Minibinder against an actinomycete Mrr-domain restriction endonuclease

The target is the Mrr domain-containing protein of a type IV restriction endonuclease from Actinomycetes; the sequence shown may be one domain of it.

Target sequence: MLANYAPEGFWSFMRTHYQADFIVVDPKNYRKQVGKPEVLQVANYLTQHGTGLFGMIMTRVGADKSAEWTCREQWILHNKMIIILNDADVQQMLTAKGVGEEPSTVVRQAIEQFRLRI

Starting binder, a 77-residue minibinder: SNLRRVVELPLPGGRKVYLHFYEEDDGKARIEVSDNEEGEGLRIILLFDEEDYDEDEIKNIAKEIAKLFVEEEEEEQ

In silico complex, binder last:
């Protein structure tokens, strides 16, 4: 009964609230941290009337402070939500999927933490 | 960008996704992932740095990402 209650799917929610008409994903296989240029590449691909305003960067090493600051600027100034996920985040998504839980919870939590720090 | 080809990729549980390969001018390979040939449903765009990945790596990563975002169909109650 209560266990079967679910709102609309997470990606439908993202389409409605972050104009995620497409989910843009940039998987990085770099041995170094993601920096400002990598965030700006994704941001340039996000368009309100095309791909939408939501993107993710999946990184092995993580992001430096310049990348984090750039993500905040894109959100505040251009309404583009760009979330950076590291290997631990991706592993958490895989683990959730493997046990029948929703991997999107990881993304939701990342967005919430991002917004709390703005 | 120019569509180069479409590759069908099976997922666990008998599901499948379609990878639409596009060539970009900026050194990126763009792959659109959909769960039907008409492009309705799952809509993911993957951006790969062409110099960092070969095609087999791209397919494997696209499969793993698709598995994370393809939602299970739930039976109606």
């Amino acid at each position: 009964m209560l266990a079967n209650y679910a709102p609309e799917g997470f990606w439908s929610f993202m389409r409605t609230h972050y104009q995620a008409d497409f989910i843009v994903v940039d998987p990085k296989n770099y041995r170094k941290q993601v920096g400002k240029p990598e965030v700006l590449q994704v941001a340039n691909y996000l368009t309100q009337h095309g791909t939408g305003l939501f993107g993710m960067i999946m990184t092995r090493v993580g992001a430096d402070k310049s990348a984090e600051w750039t993500c905040r600027e894109q959100w505040i100034l251009h309404n583009k939500m760009i979330i950076i996920l590291n290997d631990a985040d991706v592993q958490q998504m895989l683990t959730a999927k493997g046990v029948g839980e929703e991997p999107s919870t990881v993304v939701r939590q990342a967005i919430e933490q991002f917004r709390l720090r703005i | 960008s120019n569509l180069r080809r479409v590759v069908e990729l099976p997922l666990p549980g008998g599901r499948k996704v379609y990878l639409h390969f596009y060539e970009e001018d900026d050194g990126k390979a763009r792959i659109e992932v959909s769960d039907n040939e008409e492009g309705e449903g799952l809509r993911i765009i993957l951006l790969f740095d062409e110099e960092d990945y070969d095609e087999d790596e791209i397919k494997n990563i696209a499969k793993e990402i698709a598995k994370l975002f393809v939602e299970e169909e739930e039976e109606e109650q």

Everything said here about structure or binding, including which variant did better, comes from computer prediction and not from laboratory measurement.

The first step made the change I58R, early in the binder's helix, and predicted binding was stronger. Neither side chain had a lasting contact with the target. The differences lay elsewhere: the binder's F69 now also lay against V107 of the target, while the binder's Y53 lost a hydrogen bond to the backbone of P27 and its E71 no longer touched W11. These mixed shifts do not explain the gain. R58 was carried forward into the parent sequence.

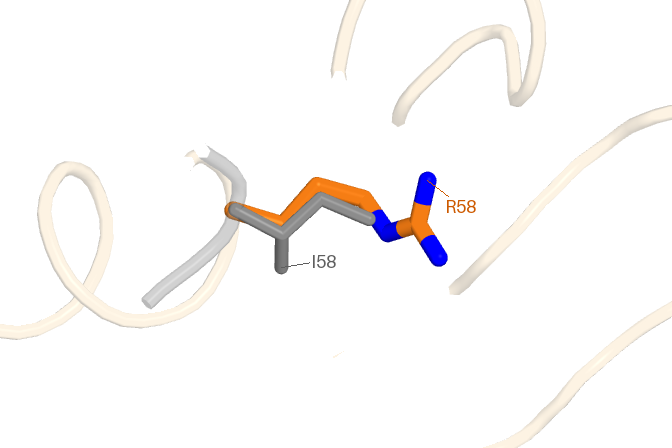
Close-up of I58R, with the old side chain in gray and the new one in orange; target residues are colored blue in these views, but none is close enough to be drawn here. Only one of the repeated predictions is pictured each time, with dashes for its possible hydrogen bonds; the text goes by what most predictions agree on, which may be fewer bonds.

The next step tested K67L, further along the same helix. Predicted binding was about the same as for the parent sequence. In the parent, the backbone of K67 formed a hydrogen bond to the target's K97; with L67, only a slight contact with K97 was left. Because the original bond came from the backbone, the lysine side chain was probably contributing little here. The parent sequence kept K67.

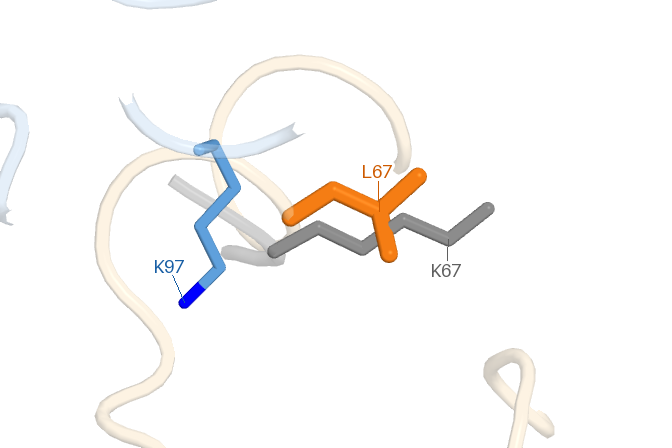
Close-up of K67L, with the target's K97 drawn.

F69R followed, also on the helix, and this variant was predicted to bind worse. F69 had rested against M56, M58, M93 and V107 of the target, and its backbone had bonded to W11. R69 had none of these contacts and instead sat near the target's R15, which carries the same charge. The likely reason is that a charged side chain is a poor replacement for an aromatic one among greasy residues. There were changes at a distance too: the binder's D26 gained a hydrogen bond to Y45 and its K28 a salt bridge with the target's D26, while the binder's I45 lost its packing against Y45. F69 stayed.

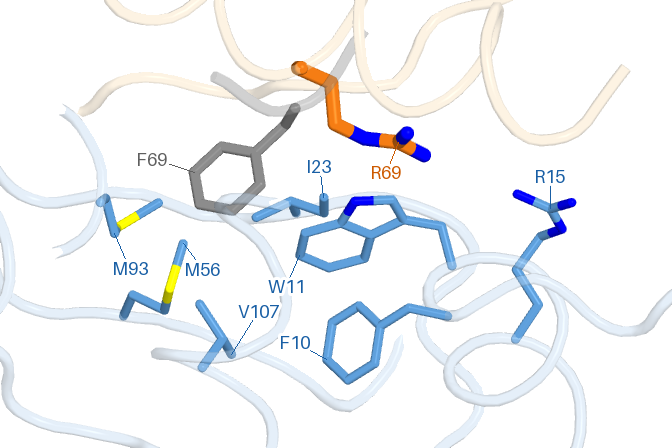
Close-up of F69R, with F10, W11, R15, I23, M56, M93 and V107 of the target drawn.

At position 53, in the loop between the binder's last strand and its helix, the change was Y53F. Predicted binding was stronger. The side chain of Y53 had made a hydrogen bond to the backbone of the target's K28 and had lain against N29. F53 gave up that bond but lay against P27, K28 and N29. The wider packing of the less polar ring may have more than repaid the lost bond. F53 joined R58 in the parent sequence.

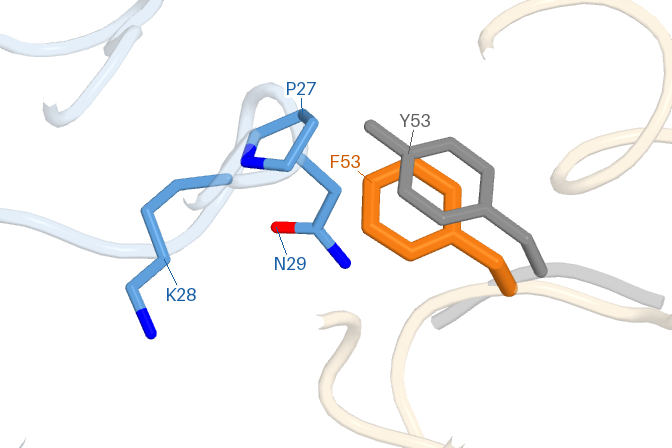
Close-up of Y53F, with P27, K28 and N29 of the target drawn.

I65M, in the middle of the helix, was then tried on this parent, and it was predicted to bind about equally well. I65 had touched V25 and M58 of the target; M65 kept M58 only. Both side chains are uncharged and greasy, which probably explains why the swap was tolerated. Elsewhere, the binder's D52 came to rest against K32, and the side chain of its E76 picked up a hydrogen bond to the backbone of W11. I65 was retained for the time being.

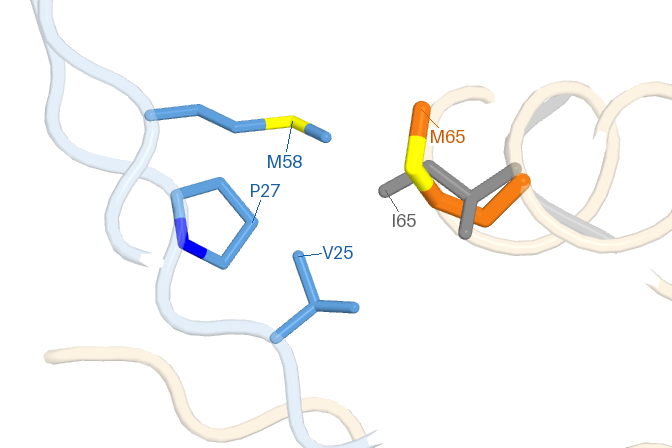
Close-up of I65M, with V25, P27 and M58 of the target drawn.

One step combined R43K and I44M, on the strand that lies along the target, with F53S in the loop. The combination was predicted to bind much worse. K43 kept the backbone-to-backbone hydrogen bond with the target's I23, and M44 still lay against I23. S53, however, had no lasting contact where F53 had covered P27, K28 and N29. The binder's I45 also lost F22, and its D49 lost a salt bridge with K32. The small, polar serine is a plausible cause, but the changes came together and the blame cannot be assigned. None was kept.

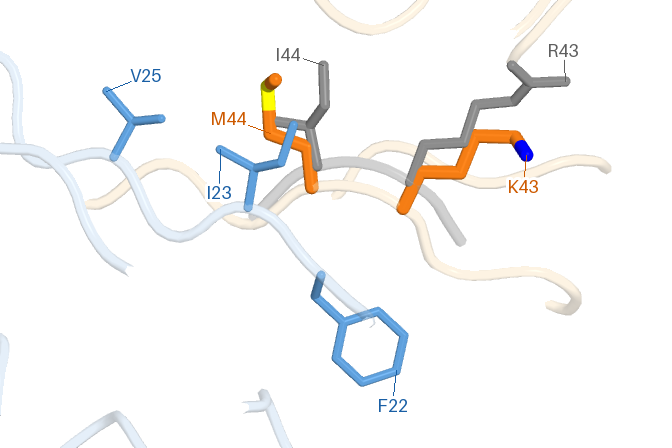
Close-up of R43K and I44M, with F22, I23 and V25 of the target drawn.

K67L was tested a second time, now with R58 and F53 in place. Predicted binding was again about the same. The contacts ran the other way round from the earlier test: K67 had only a slight contact with the target's K97, and it was L67 whose backbone formed the hydrogen bond. That bond therefore did not track the outcome, and the position seems indifferent to whether its side chain is charged or greasy. The parent sequence was unchanged.

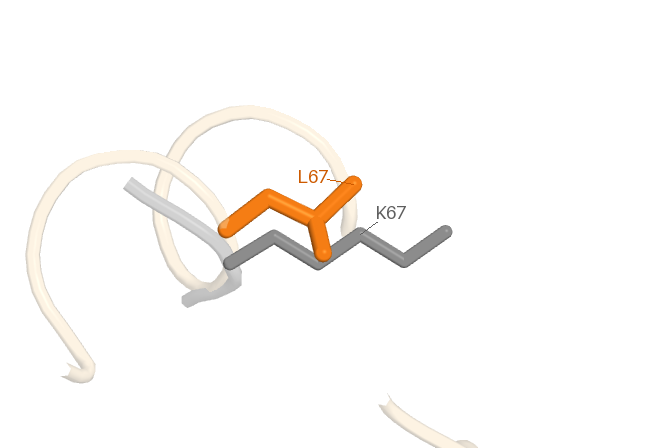
Close-up of K67L on the updated parent, with no target residue close enough to be drawn.

F53T put threonine alone at the loop position, and predicted binding was much weaker. T53 had no lasting contact with the target, whereas F53 had lain across P27, K28 and N29. The binder's L46 and I65 both moved onto P27, but its D52 lost a hydrogen bond to N29 and its K28 lost one to Q41. Threonine is smaller and has no aromatic ring, which probably left this part of the target poorly covered. F53 remained.

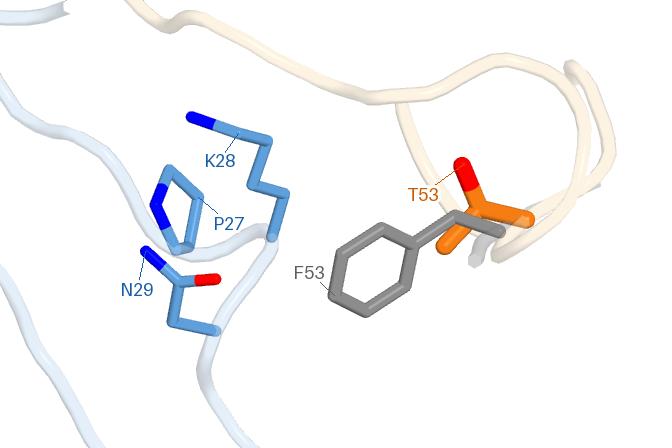
Close-up of F53T, with P27, K28 and N29 of the target drawn.

The next step joined F53Y to two changes on the helix, E72D and E76Q. The result was predicted to bind about as well as the parent sequence. The side chain of Y53 formed hydrogen bonds to the backbone of the target's K28 and N29 and lay against both, without reaching P27. D72 lost a faint contact with K97, and position 76 had no lasting contact before or after. Tyrosine keeps the aromatic ring, which may be why the loop still held, though small effects of the separate changes could also have cancelled out. All were set aside.

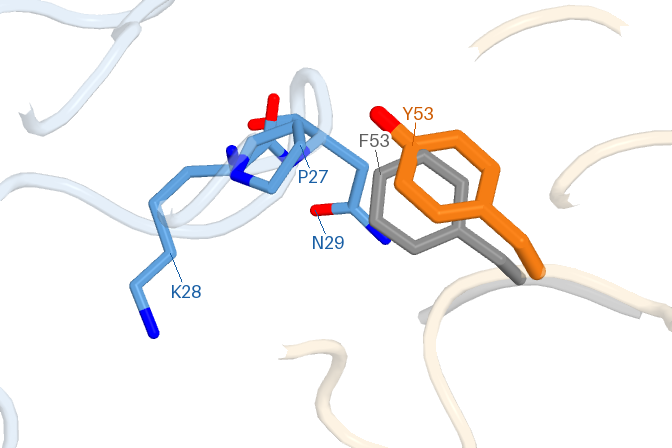
Close-up of F53Y, with P27, K28 and N29 of the target drawn.

E76D was then made by itself, near the end of the helix, and it was predicted to bind worse. Neither the glutamate nor the aspartate had a lasting contact with the target. The one recorded difference was a lost hydrogen bond between the binder's D52 and the target's N29. The contacts do not show why the shorter acid should matter here. E76 stayed.

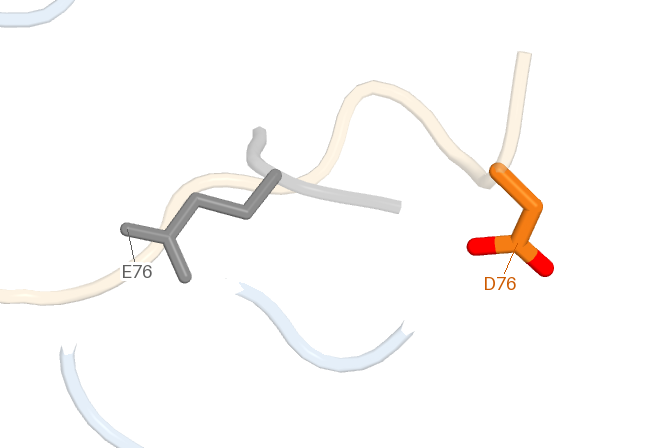
Close-up of E76D, with the old binder laid onto the new pose and no target residue close enough to be drawn.

On the strand, I44W replaced a mid-sized side chain with a very large one. It was predicted to bind much worse, even though W44 touched more of the target: W11, I23, V25 and M56, where I44 had touched only I23. At the same time the binder's I65 lost V25 and its F69 lost I23. The bulk of tryptophan probably disturbed neighboring packing, so extra contact at one position did not mean a better interface. I44 was kept.

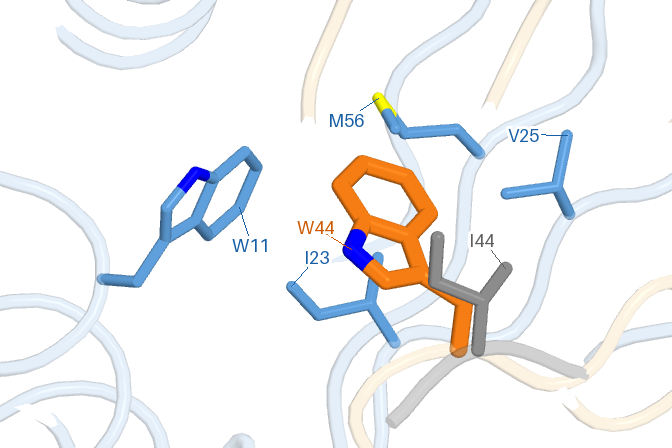
Close-up of I44W, with W11, I23, V25 and M56 of the target drawn.

D52F changed the loop residue just before F53, and predicted binding was much weaker. D52 had formed a hydrogen bond to the target's N29, rested against it, and made a salt bridge with K32. With F52, the prediction did not settle on a trustworthy placement, so its new contacts cannot be read. Phenylalanine has no charge to pair with K32, which is a likely part of the problem. The parent sequence kept D52.

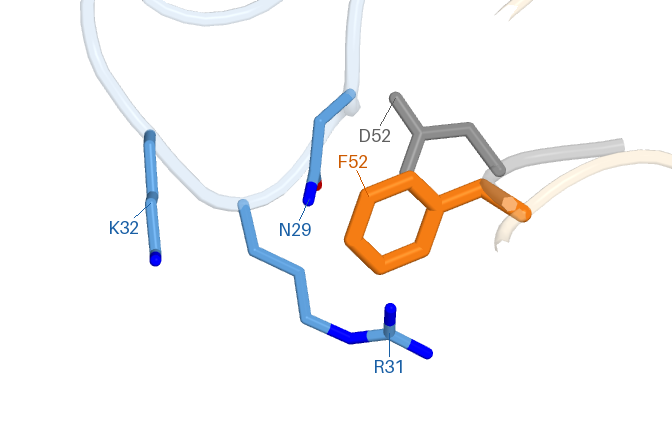
Close-up of D52F, with N29, R31 and K32 of the target drawn.

R43L on the strand was combined with L68K and F69V on the helix, and the combination was predicted to bind much worse. Again the placement was too uncertain to interpret. In the parent, the backbone of R43 paired with I23 of the target, L68 lay against M93, L94, K97 and P103, and F69 covered W11, I23, M56, M58, M93 and V107. A lysine at 68 would bring a positive charge near K97 and greasy neighbors, a plausible source of trouble, but the separate contributions cannot be told apart. The parent sequence was unchanged.

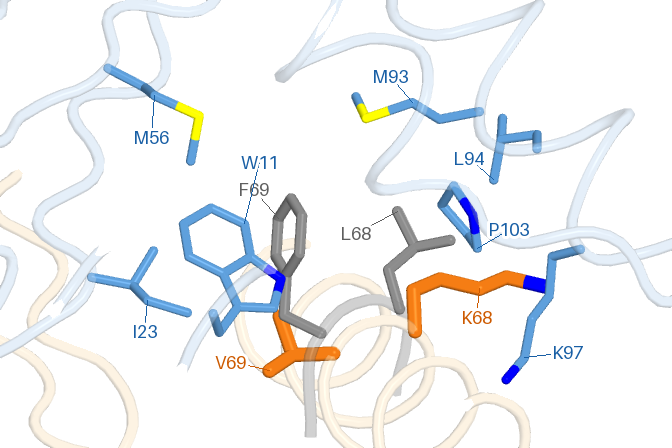
Close-up of L68K and F69V, with the variant laid onto the earlier design's pose and W11, I23, M56, M93, L94, K97 and P103 of the target drawn.

L47I, on the strand, was predicted to bind about as well as its parent. Both side chains lay against the target's Y45, and the backbone at 47 kept its paired hydrogen bond with V25. Leucine and isoleucine match in size and greasiness, which fits the lack of change. The binder's E72 gained a hydrogen bond to W11, while its D52 lost the salt bridge with K32. L47 stayed.

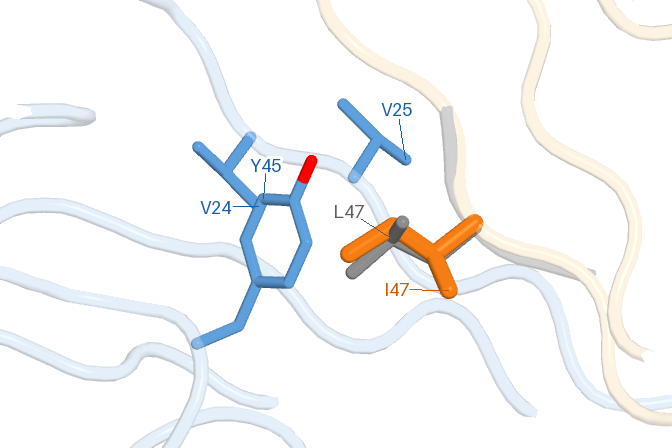
Close-up of L47I, with V24, V25 and Y45 of the target drawn.

The next step changed the helix in several places at once: I65M, K67L and E71D. Predicted binding was stronger. M65 kept its contact with the target's M58 but lost V25, and the backbone of L67 bonded to K97. D71 formed a salt bridge with K97, where E71 had had no lasting contact. I65M and K67L had each made little difference alone on this same parent, so the new pairing of opposite charges is a reasonable candidate for the gain. E71D was never tested alone, however, and the changes may work only together. M65, L67 and D71 were all carried forward, alongside R58 and F53.

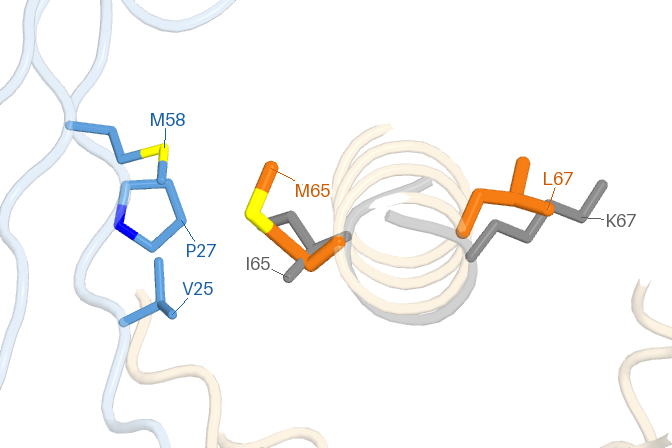
Close-up of I65M and K67L, with V25, P27 and M58 of the target drawn.

E76K reversed the charge near the end of the helix on this new parent, and predicted binding was about the same. E76 now had a role: it lay against G9 of the target, and its side chain made hydrogen bonds to the backbone of F10 and W11. K76 lost those bonds but lay against E8 and G9. The attraction between lysine and the negative E8 may have made up for the loss. E76 was kept.

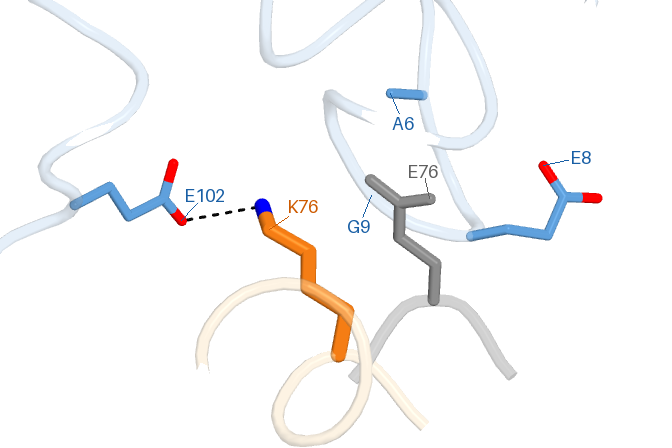
Close-up of E76K, with the old binder laid onto the new pose and A6, E8, G9 and E102 of the target drawn.

E76D was also repeated on the new parent. This time it was predicted to bind about equally well, not worse as before. D76 gave up the contacts with G9, F10 and W11 and formed a salt bridge with the target's R15. That pairing of opposite charges may have offset what was lost. The effect of this change evidently depended on the rest of the sequence. E76 remained.

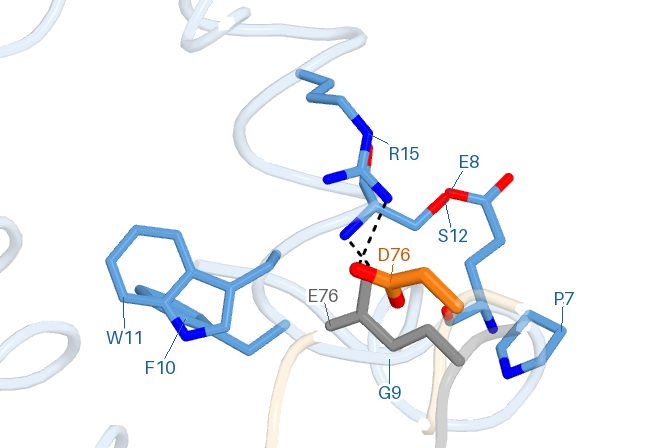
Close-up of E76D on the updated parent, with P7, E8, G9, F10, W11, S12 and R15 of the target drawn.

L68P placed a proline within the helix, and it was predicted to bind much worse. P68 still lay against M93, L94 and P103 of the target, just as L68 had, but the binder as a whole shifted its position and F69 lost V107. Proline is known to fit badly inside a helix, so the damage probably came through the binder's shape and not through lost contact at 68. L68 stayed.

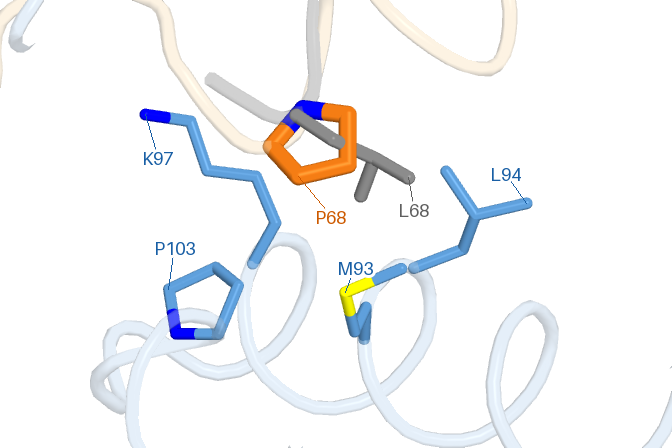
Close-up of L68P, with M93, L94, K97 and P103 of the target drawn.

F53A cut the loop side chain down to a single carbon, and the variant was predicted to bind worse. A53 lost the packing against P27, K28 and N29, leaving only a hydrogen bond from its backbone to the target's Y30. The binder's D49 and D52 also lost their salt bridges with K32. Alanine is too small to replace the ring, the likeliest reason for the drop. F53 was kept.

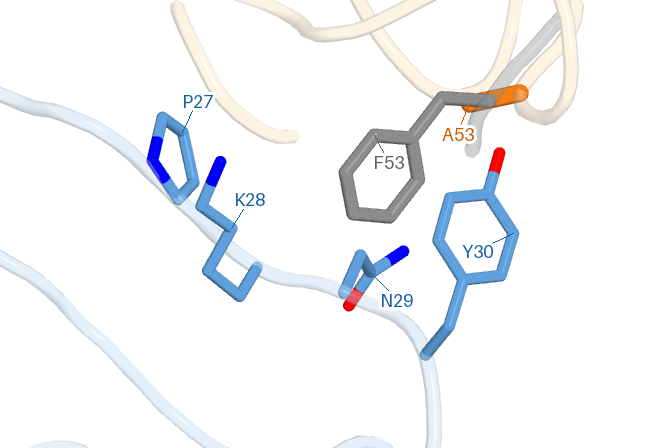
Close-up of F53A, with P27, K28, N29 and Y30 of the target drawn.

The best design overall was therefore the parent sequence carrying I58R, Y53F, I65M, K67L and E71D. It was predicted to bind much better than the starting binder.

Final binder: SNLRRVVELPLPGGRKVYLHFYEEDDGKARIEVSDNEEGEGLRIILLFDEEDFDEDERKNIAKEMALLFVDEEEEEQ

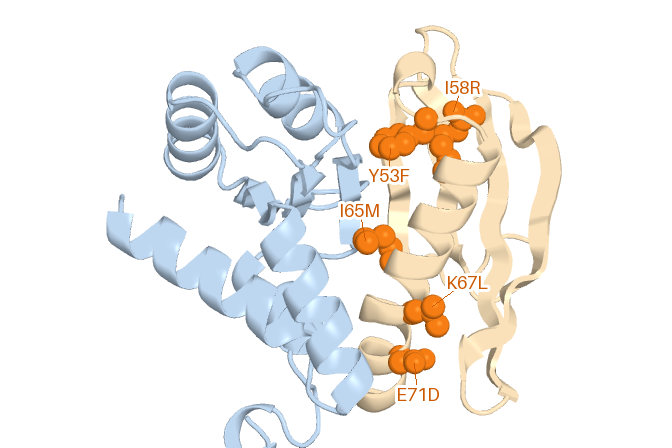
The whole final complex, with the target in pale blue, the binder in pale orange, and the side chains that differ from the start shown as orange spheres.

Taken together, the predictions favor a binder that meets this target with a strand, a loop and a helix. The strand, from R43 to F48, pairs its backbone with I23 and V25 of the target and lays greasy side chains against F22, V24 and Y45. Medium-sized aliphatic residues suit it: L47 could become isoleucine at no predicted cost, but tryptophan at 44 was much worse.

In the loop, position 53 favors an aromatic ring over P27, K28 and N29. Phenylalanine did better than tyrosine when compared directly, though tyrosine held its own when it returned with other changes. Alanine and threonine were both worse, and serine failed in a combination. Next to it, D52 appears to be valuable for its charge and polarity, facing N29 and K32; a greasy aromatic there is best avoided.

On the helix, the predictions favor phenylalanine at 69, against W11, I23, M56, M93 and V107, and leucine at 68, against M93, L94 and P103. Arginine at 69 and proline at 68 are to be avoided. Lysine at 68 and valine at 69 are doubtful, having been tried only together with another change. Position 65 accepts isoleucine or methionine, and 67 accepts lysine or leucine. An aspartate at 71 looks promising as a partner for K97, but its own effect was not isolated. Position 76 is forgiving in the final design, less so in an earlier one, and arginine at 58 helped for reasons the contacts do not reveal.